# Mutating a nanobody against a helix-turn-helix regulator

Target, a helix-turn-helix transcriptional regulator from Liquorilactobacillus: MNDIKDNEKFDIASARVKAKLTQEQMSKRLGMSKRTYIKYEKGENFLRIDKAWKLAEICNIPFDRIIFFKGYYTSSVVKEPVTE

Starting nanobody (VHH): QVQLQESGGGLVQAGGSLRLSCAASGRTFSINALGWFRQAPGTEREFVAAILWSSGITYYADSVKGRFTISIDKAKNTVYLQMNSLKPEDTAVYYCAAEDYDDELPGFHYWGQGTQVTVSS

A model of the two together, with the target as the first chain:
């Protein structure tokens, strides 16, 4: 595994930069347009699970160290256990 | 458009096993993946496992790899999570989630109501 510090988590953009890839290079490897890819880096949408896993593999960063799902808790996910 | 109903949660002793089920209904032909997330009190929801609907390729969080197995029964539109060698830290509400293949929707967009799993030591 590459040198990843304790407690270090990456967002999608920082994972890509660590891998020394441009947005265009990453989008091509993921099979999407650069415009579509940039939406994921901006948090405007979430990568599908297969693309998220592929990004982690391309970057050589463990999947659990990249933040793919943060927005779920604030937009589409129950914030409290079964209430009401 | 997709509705999800979890079942199979309960109380189990450490080292035990439990099998969760999640039935999908509605517009199920648009599903790219089915998955399981979990949330313990005071923590953020975390990914557990997912399976691609068409290919059957599976993904597991490191904390459950080797202990949990995700599978699907396409005829019943149902995803299962077989949980073996359960530990107290697996205690959480487990949510079934569905991911549409439409890139314009947020990743896992459809969610069940959750089922409680409690692992006693």
């Amino acid at each position: 595994m590459n040198d990843i510090k304790d407690n270090e988590k990456f967002d999608i953009a920082s994972a890509r930069v660590k891998a020394k890839l441009t947005q265009e290079q990453m989008s091509k490897r993921l099979g999407m347009s650069k415009r579509t890819y940039i939406k994921y880096e901006k948090g405007e949408n979430f990568l599908r699970i297969d693309k998220a896993w592929k990004l982690a593999e391309i970057c050589n960063i463990p999947f659990d160290r990249i933040i793919f799902f943060k927005g779920y808790y604030t937009s589409s996910v129950v914030k409290e256990p079964v209430t009401e | 458009q997709v509705q999800l109903q979890e079942s199979g949660g309960g109380l189990v002793q450490a080292g035990g096993s439990l099998r969760l089920s999640c039935a999908a209904s509605g517009r199920t032909f648009s599903i790219n993946a089915l998955g399981w997330f979990r949330q313990a009190p005071g923590t953020e929801r975390e990914f557990v496992a997912a399976i691609l609907w068409s290919s059957g390729i599976t993904y597991y969080a490191d904390s459950v790899k080797g202990r949990f197995t995700i599978s699907i029964d396409k005829a019943k539109n149902t995803v299962y999570l077989q949980m073996n060698s359960l530990k107290p830290e697996d205690t959480a509400v487990y949510y079934c989630a569905a991911e549409d293949y439409d890139d314009e929707l947020p990743g896992f967009h459809y969610w069940g109501q959750g089922t409680q799993v409690t692992v006693s030591s």

The target site combines helical residues, including Ile49, Asp50, Trp53 and Phe63, with loop residues such as Arg48, Phe69 and Tyr72. The nanobody covers its hydrophobic part with framework residues Phe37 and Phe47, CDR2 residue Tyr59 and CDR3 residue Phe108, while acidic CDR3 residues face the target's Arg48.

All structures and effects described here are unverified predictions from a computational model. Numbering runs sequentially along each chain, without an antibody scheme, and mutations always refer to the nanobody.

## The CDR loops around Arg48 and Ile49

Y101L replaces a CDR3 tyrosine whose backbone hydrogen-bonds to the target's Arg48. If it is introduced, the predicted verdict for binding is no change. Leu101 only grazes Arg48, and the nanobody shifts, with framework residues Phe37 and Trp111 leaving the target's Tyr72. The tyrosine appears dispensable, but the starting design stays.

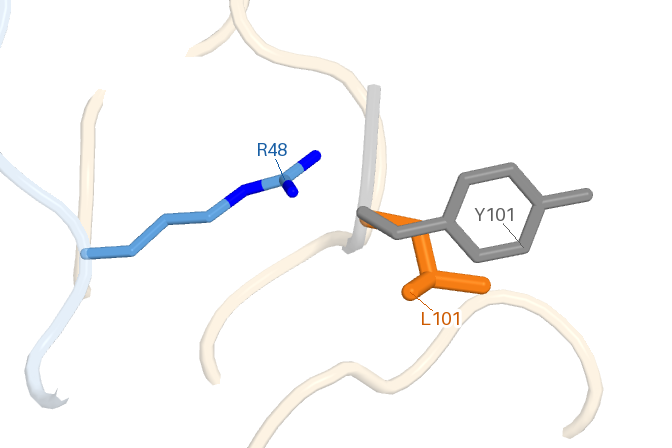
Y101L beside Arg48, with the old side chain in gray, the new one in orange and target residues in blue. Each close-up shows one of several predicted models, with close polar atoms joined by dashes; only those that persist from model to model count as bonds in the text.

Y59F removes the hydroxyl from a CDR2 tyrosine that rests on the target's Ile49, Asp50 and Trp53. This mutation seems to hurt predicted binding and is dropped. No reliable binding arrangement emerges. The hydroxyl may suit the polar surroundings of Asp50, although no modelled hydrogen bond confirms this.

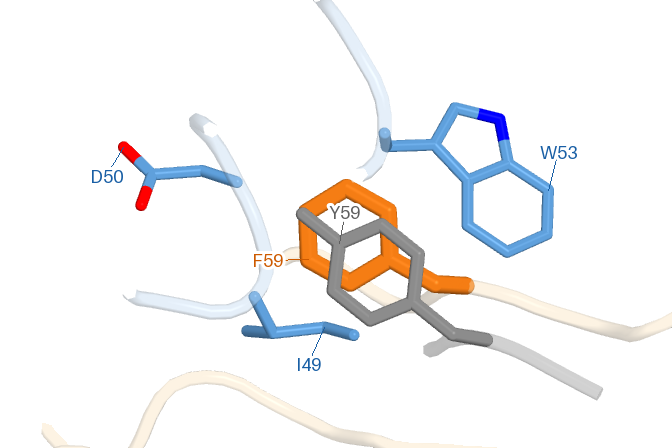
Y59F with the target's Ile49, Asp50 and Trp53.

A33G and G107A come together. Ala33 in CDR1 brushes the target's Ile49, and Gly107 in CDR3 brushes its Phe46 and Tyr72. In silico, the pair should not alter affinity, and neither is kept. Gly33 makes no lasting contact, while Ala107 packs against Phe46. As the nanobody shifts, the salt bridge to Arg48 passes from its Asp103 to its Glu99, so gains and losses may cancel.

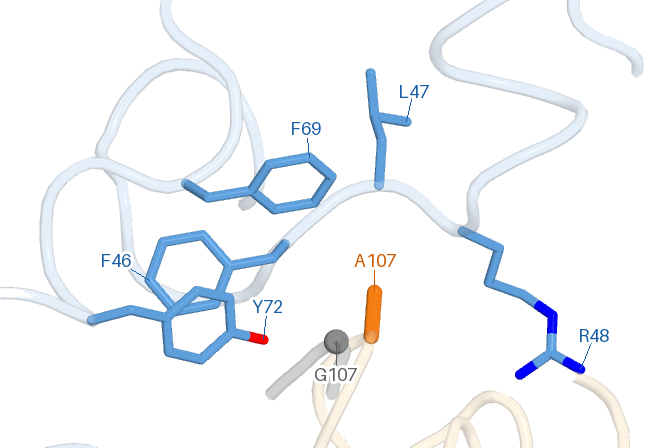
G107A with the target's Phe46, Leu47, Arg48, Phe69 and Tyr72.

D100R reverses the charge of a CDR3 aspartate in marginal contact with the target's Arg48. Introducing it is expected to leave binding intact. Arg100 finds no steady partner, and the nanobody's Tyr101 and Asp103 lose their bonds to Arg48. Those bonds apparently contribute little in this design, and Asp100 stays.

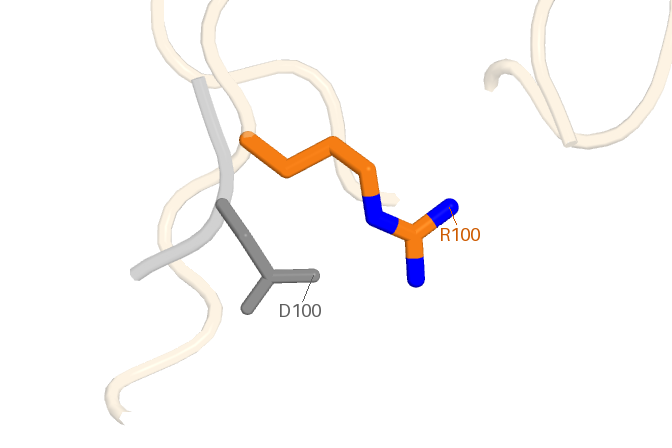
D100R, with no target residue close enough to be drawn.

Y101F alters the tyrosine whose backbone bonds to the target's Arg48, this time preserving the ring. Against the best design so far, it is computed to be equivalent and is set aside. Phe101 makes only glancing contact with Arg48, and the nanobody's Phe37 leaves the target's Tyr72. Together with the leucine result, this suggests that neither hydroxyl nor ring is essential here.

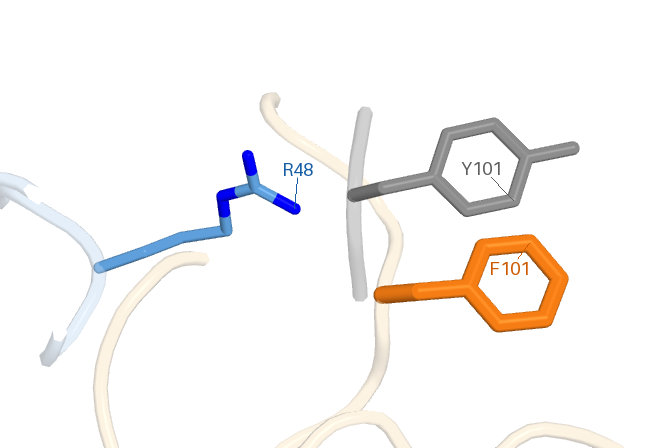
Y101F beside the target's Arg48.

A50S adds a hydroxyl to a CDR2 alanine that lightly touches the target's Ile49. The predicted verdict is impairment, so Ala50 stays. The model cannot place this nanobody convincingly. A polar group beside isoleucine may give up water without finding a replacement partner, which would make even a light contact sensitive to chemistry.

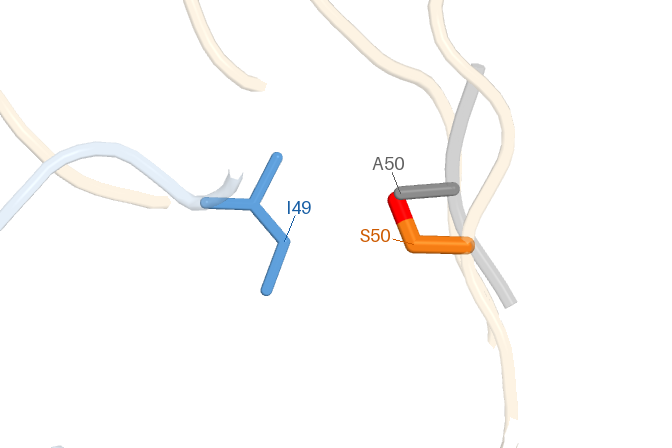
A50S beside the target's Ile49.

D100N neutralizes the aspartate at the fringe of the target's Arg48. It seems not to matter for predicted binding and is not retained. Asn100 has no persistent contact, although the nanobody's Pro106 now meets the target's Tyr40. Negative charge at position 100 seems unnecessary in this arrangement.

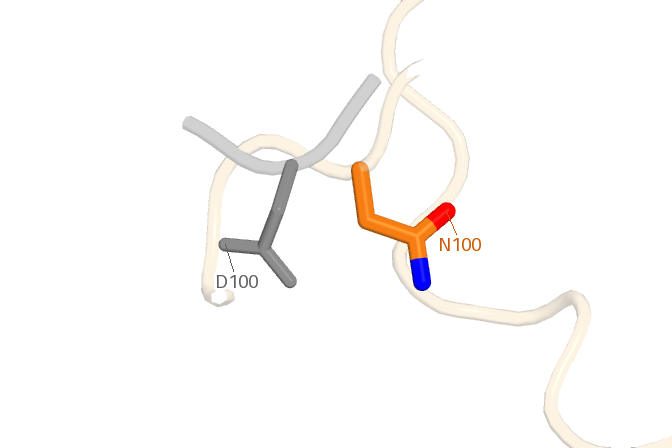
D100N, with no target residue near enough to show.

D100T puts a short, branched side chain at the same position, where aspartate skims the target's Arg48. In silico, it should not alter affinity. The nanobody shifts, but Thr100 also only skims the arginine. Tolerance of three different replacements suggests a peripheral position, and the starting design remains the reference.

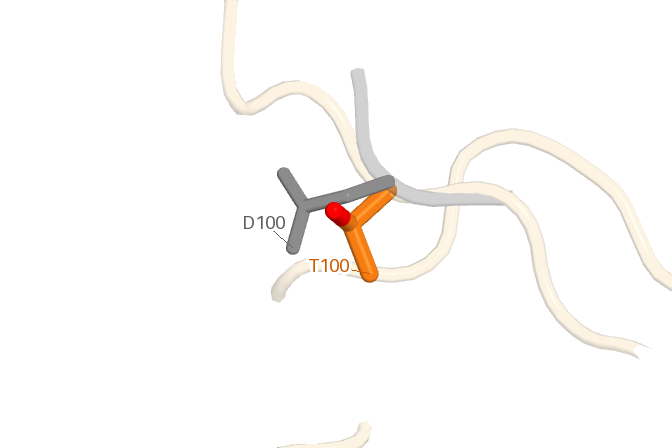
D100T, with the old binder superimposed on the new pose and no target residue within drawing range.

## The polar edge at Arg48 and Asp50

N32Y and L105N are made together. Asn32 in CDR1 makes slight contact with the target's Arg48 and Asp50, while Leu105 in CDR3 has no steady partner. Introducing the pair is predicted to raise binding, and this becomes the best design so far.

Tyr32 packs against both target residues and hydrogen-bonds to Asp50, whereas Asn105 makes no lasting contact. The nanobody's Glu99 gains a salt bridge to Arg48 and no longer crowds the like-charged Asp50, and its Pro106 settles against Tyr40 and Arg48. Tyrosine plausibly suits this edge by offering a flat face to arginine and a hydrogen-bond donor to aspartate, but the comparison cannot separate the two mutations.

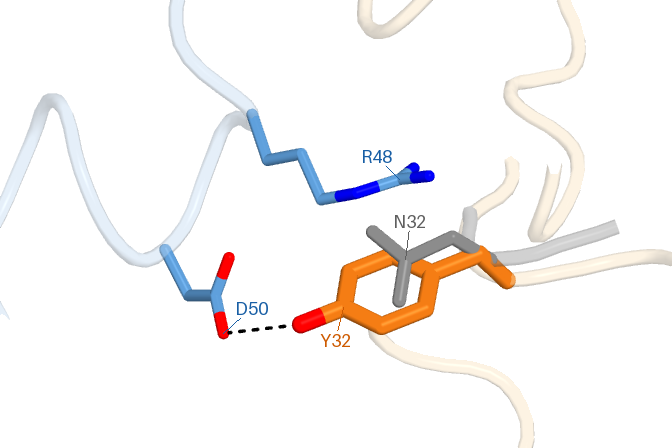
N32Y with the target's Arg48 and Asp50.

Y32K and P106W replace that tyrosine, which spans the target's Arg48 and Asp50, and the CDR3 proline lying against its Tyr40, Asn45 and Arg48. Compared with the best design so far, predicted binding is worse, and both are discarded. No dependable placement is found. Lysine could be repelled by Arg48, while tryptophan adds bulk and removes proline's restraint on the loop. Either could be responsible.

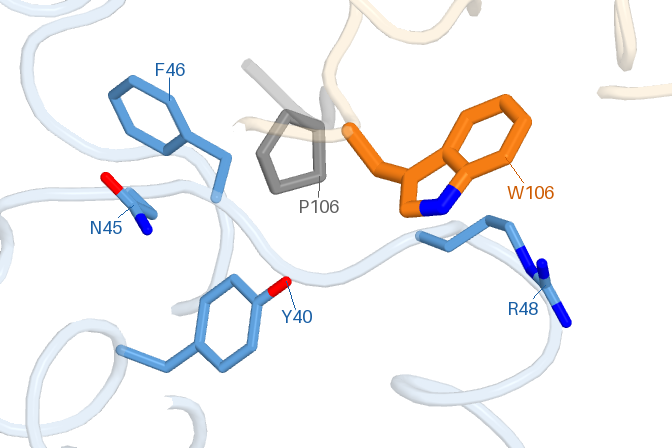
P106W with the target's Tyr40, Asn45, Phe46 and Arg48.

E99D shortens a CDR3 glutamate that packs against the target's Arg48, forms a salt bridge with it and hydrogen-bonds to the backbone of Ile49. The predicted verdict is improvement, and the mutation is carried forward. Asp99 keeps the packing and salt bridge but loses the hydrogen bond, so the contacts do not explain the gain. Perhaps the shorter side chain sacrifices less freedom of movement on binding.

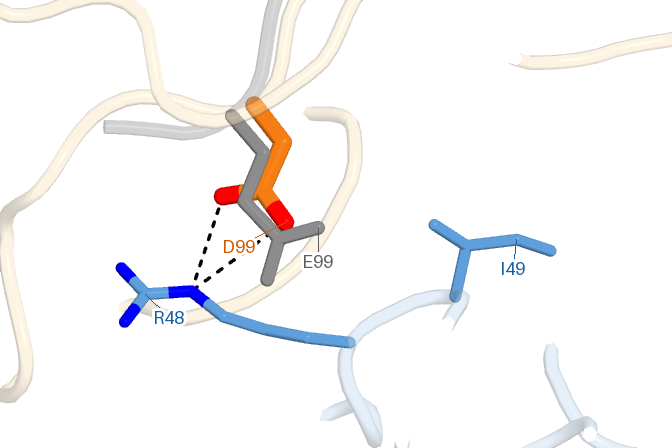
E99D with the target's Arg48 and Ile49.

Y32V changes only the tyrosine that packs on the target's Arg48 and bonds to its Asp50. It seems to hurt predicted binding severely and is rejected. The model finds no trustworthy arrangement. Valine has neither the reach nor the hydroxyl of tyrosine, and this single mutation supports a substantial role for Tyr32.

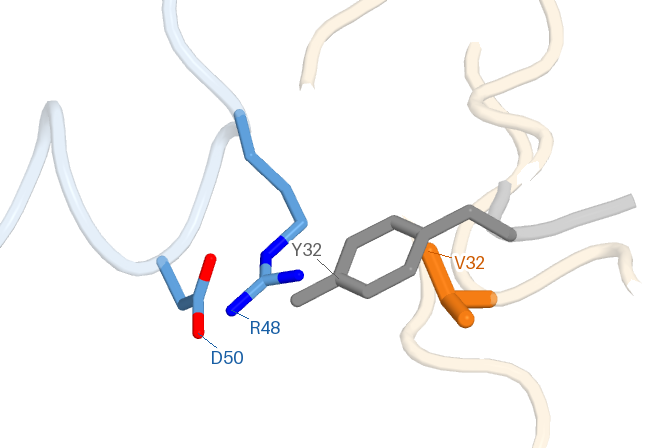
Y32V with the target's Arg48 and Asp50.

D99E and P106H alter the aspartate paired with the target's Arg48 and the proline against its Tyr40, Asn45 and Arg48. In silico, they should lower affinity, so neither is kept.

Glu99 retains the salt bridge, and His106 makes hydrogen bonds with Asn45, Arg48 and the backbone of Phe46. However, the nanobody shifts, drawing its Ala50 and Tyr59 off the target's Ile49. New polar bonds may not repay lost hydrophobic packing. The return to glutamate, already less favored, could also account for the decline.

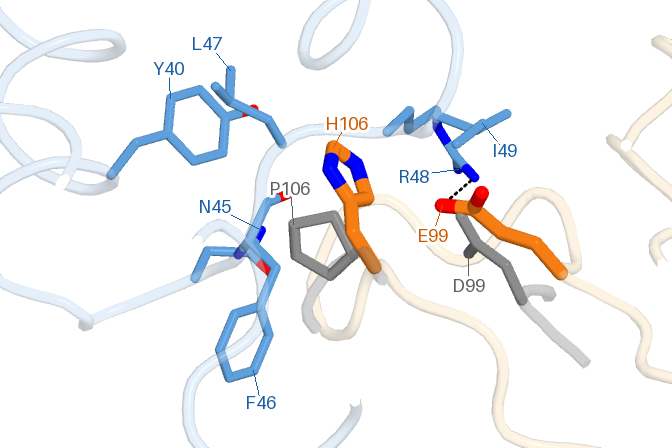
P106H and D99E with the target's Tyr40, Asn45, Phe46, Leu47, Arg48 and Ile49.

## The hydrophobic patch and its borders

Y59H and Y101L replace the tyrosine covering the target's Ile49, Asp50 and Trp53 and the one now just grazing its Arg48. Introducing them is expected to lower binding, and both are dropped. His59 retains only Trp53, while Leu101 still grazes Arg48. Because Y101L was neutral earlier, the smaller ring at position 59 is the likelier cause, though it is not tested alone.

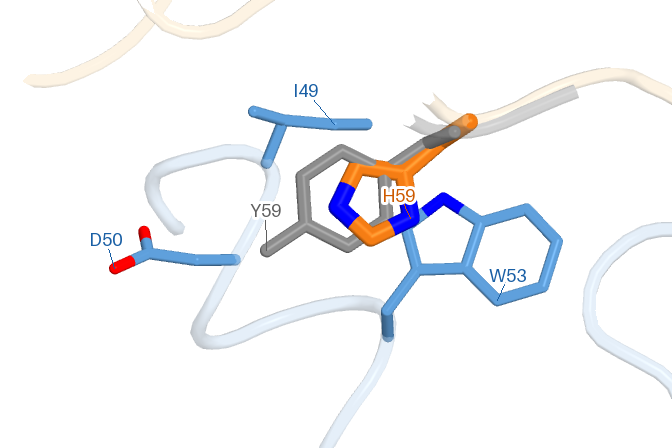
Y59H with the target's Ile49, Asp50 and Trp53.

G107F places an aromatic ring where glycine makes only passing contact with the target's Phe46, Arg48 and Tyr72. Against the best design so far, it is computed to bind better and becomes the new reference.

Phe107 packs against the target's Ile49, Phe63 and Phe68, probably filling hydrophobic space that glycine and alanine cannot reach. The nanobody shifts, and its Phe47 and Ala50 release Ile49. Meanwhile its Asp99 bonds to the Ile49 backbone, and salt bridges form from Asp100 to the target's Arg48 and from Glu44 to the target's Lys9. These adjustments may contribute too.

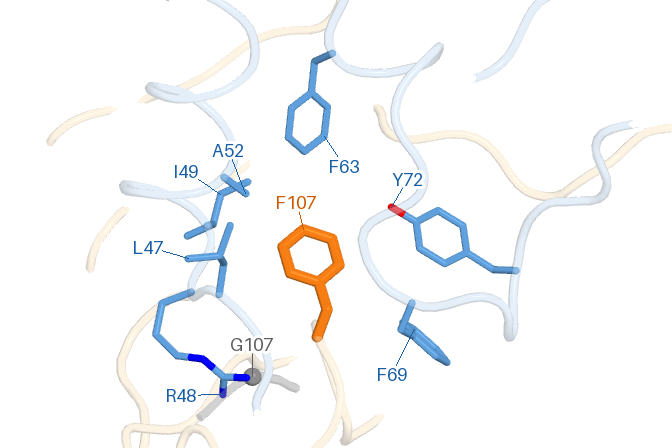
G107F with the target's Leu47, Arg48, Ile49, Ala52, Phe63, Phe69 and Tyr72.

N105G removes the side chain of a CDR3 asparagine whose backbone now hydrogen-bonds to the target's Arg48. The predicted verdict is strong impairment, so Asn105 stays. Gly105 merely brushes Phe46, and the nanobody shifts. Its Phe107 picks up the target's Leu47, but Asp100 and Asp102 lose bonds to Arg48, and Asp99 loses its bond to Ile49. Glycine could make the same backbone bond as asparagine, so a loosened or reshaped loop is the likelier explanation.

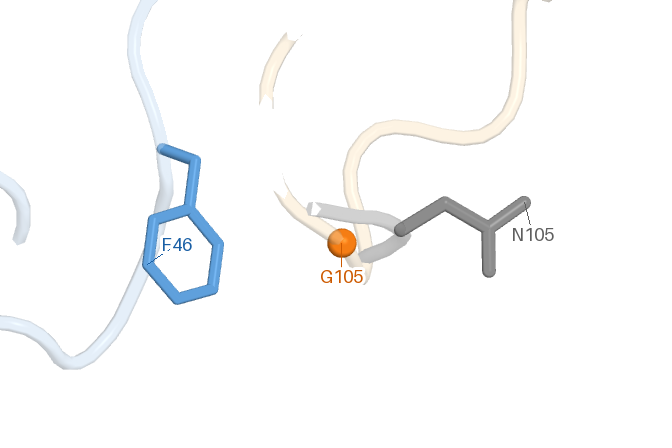
N105G near the target's Phe46, with the old binder superimposed on the new pose.

Y59V puts a small, branched residue in place of the ring spanning the target's Ile49, Asp50 and Trp53. It seems to hurt predicted binding greatly and is discarded. No credible placement results. Since phenylalanine also fares poorly, this surface appears to favor both the reach and the polar tip of tyrosine.

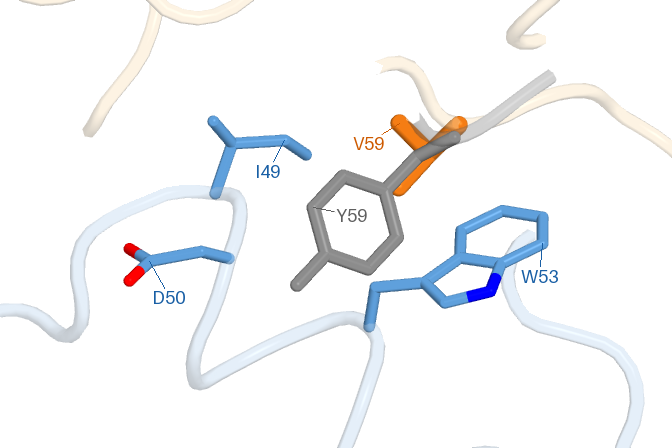
Y59V with the target's Ile49, Asp50 and Trp53.

Y32G and F108Y change the tyrosine on the target's Arg48 and Asp50 and a CDR3 phenylalanine against its Ile49. In silico, they should lower affinity sharply, and neither is retained. The nanobody binds in a different arrangement, with Gly32 lacking steady contact. Tyr108 packs against Phe46 and Leu47 and makes a backbone-to-backbone hydrogen bond with Phe46. Losing Tyr32 could suffice, given the valine result, so the effect of F108Y remains unknown.

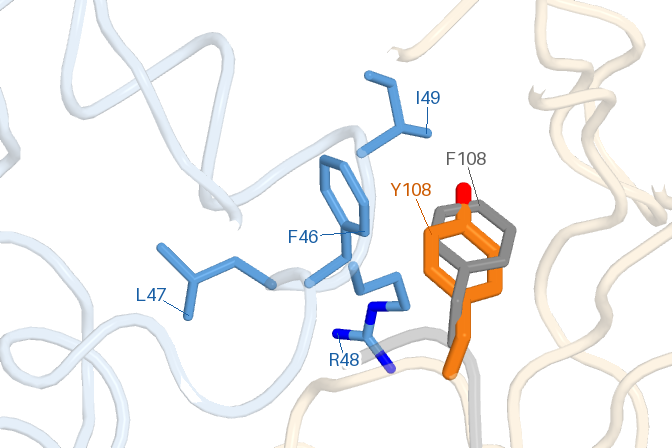
F108Y with the target's Phe46, Leu47, Arg48 and Ile49, the old binder superimposed on the new pose.

## The assembled interface

The best design overall carries N32Y, E99D, L105N and G107F. It is predicted to bind far better than the starting nanobody, although the modelled interface is only moderately certain.

Final sequence: QVQLQESGGGLVQAGGSLRLSCAASGRTFSIYALGWFRQAPGTEREFVAAILWSSGITYYADSVKGRFTISIDKAKNTVYLQMNSLKPEDTAVYYCAADDYDDENPFFHYWGQGTQVTVSS

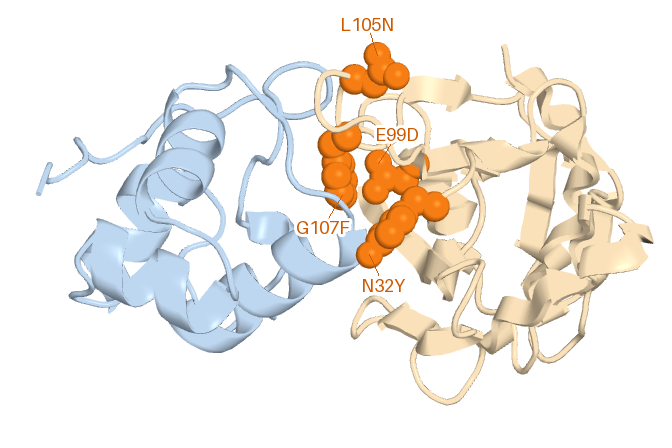
The final complex, with the target in pale blue, the binder in pale orange and the side chains that differ from the start as orange spheres.

## What the target wants from a binder

The predictions favor aromatic cover for the target's Ile49, Trp53, Phe63 and Phe68. The nanobody supplies it through Phe107 and Tyr59, supported by Phe47 and Phe108. At the polar edge, they favor Tyr32 across the target's Arg48 and Asp50, and Asp99 rather than glutamate as a partner for Arg48. Keeping Asn105 and Pro106 is also favored, probably for the shape of CDR3, although proline is only replaced alongside other mutations.

Nanobody positions 100 and 101 appear tolerant in the starting design, though Asp100 later pairs with Arg48. The predictions argue against shrinking Tyr32, replacing Tyr59 even with phenylalanine, putting serine at position 50 or glycine at 105, and trading hydrophobic packing on the target's Ile49 for extra hydrogen bonds.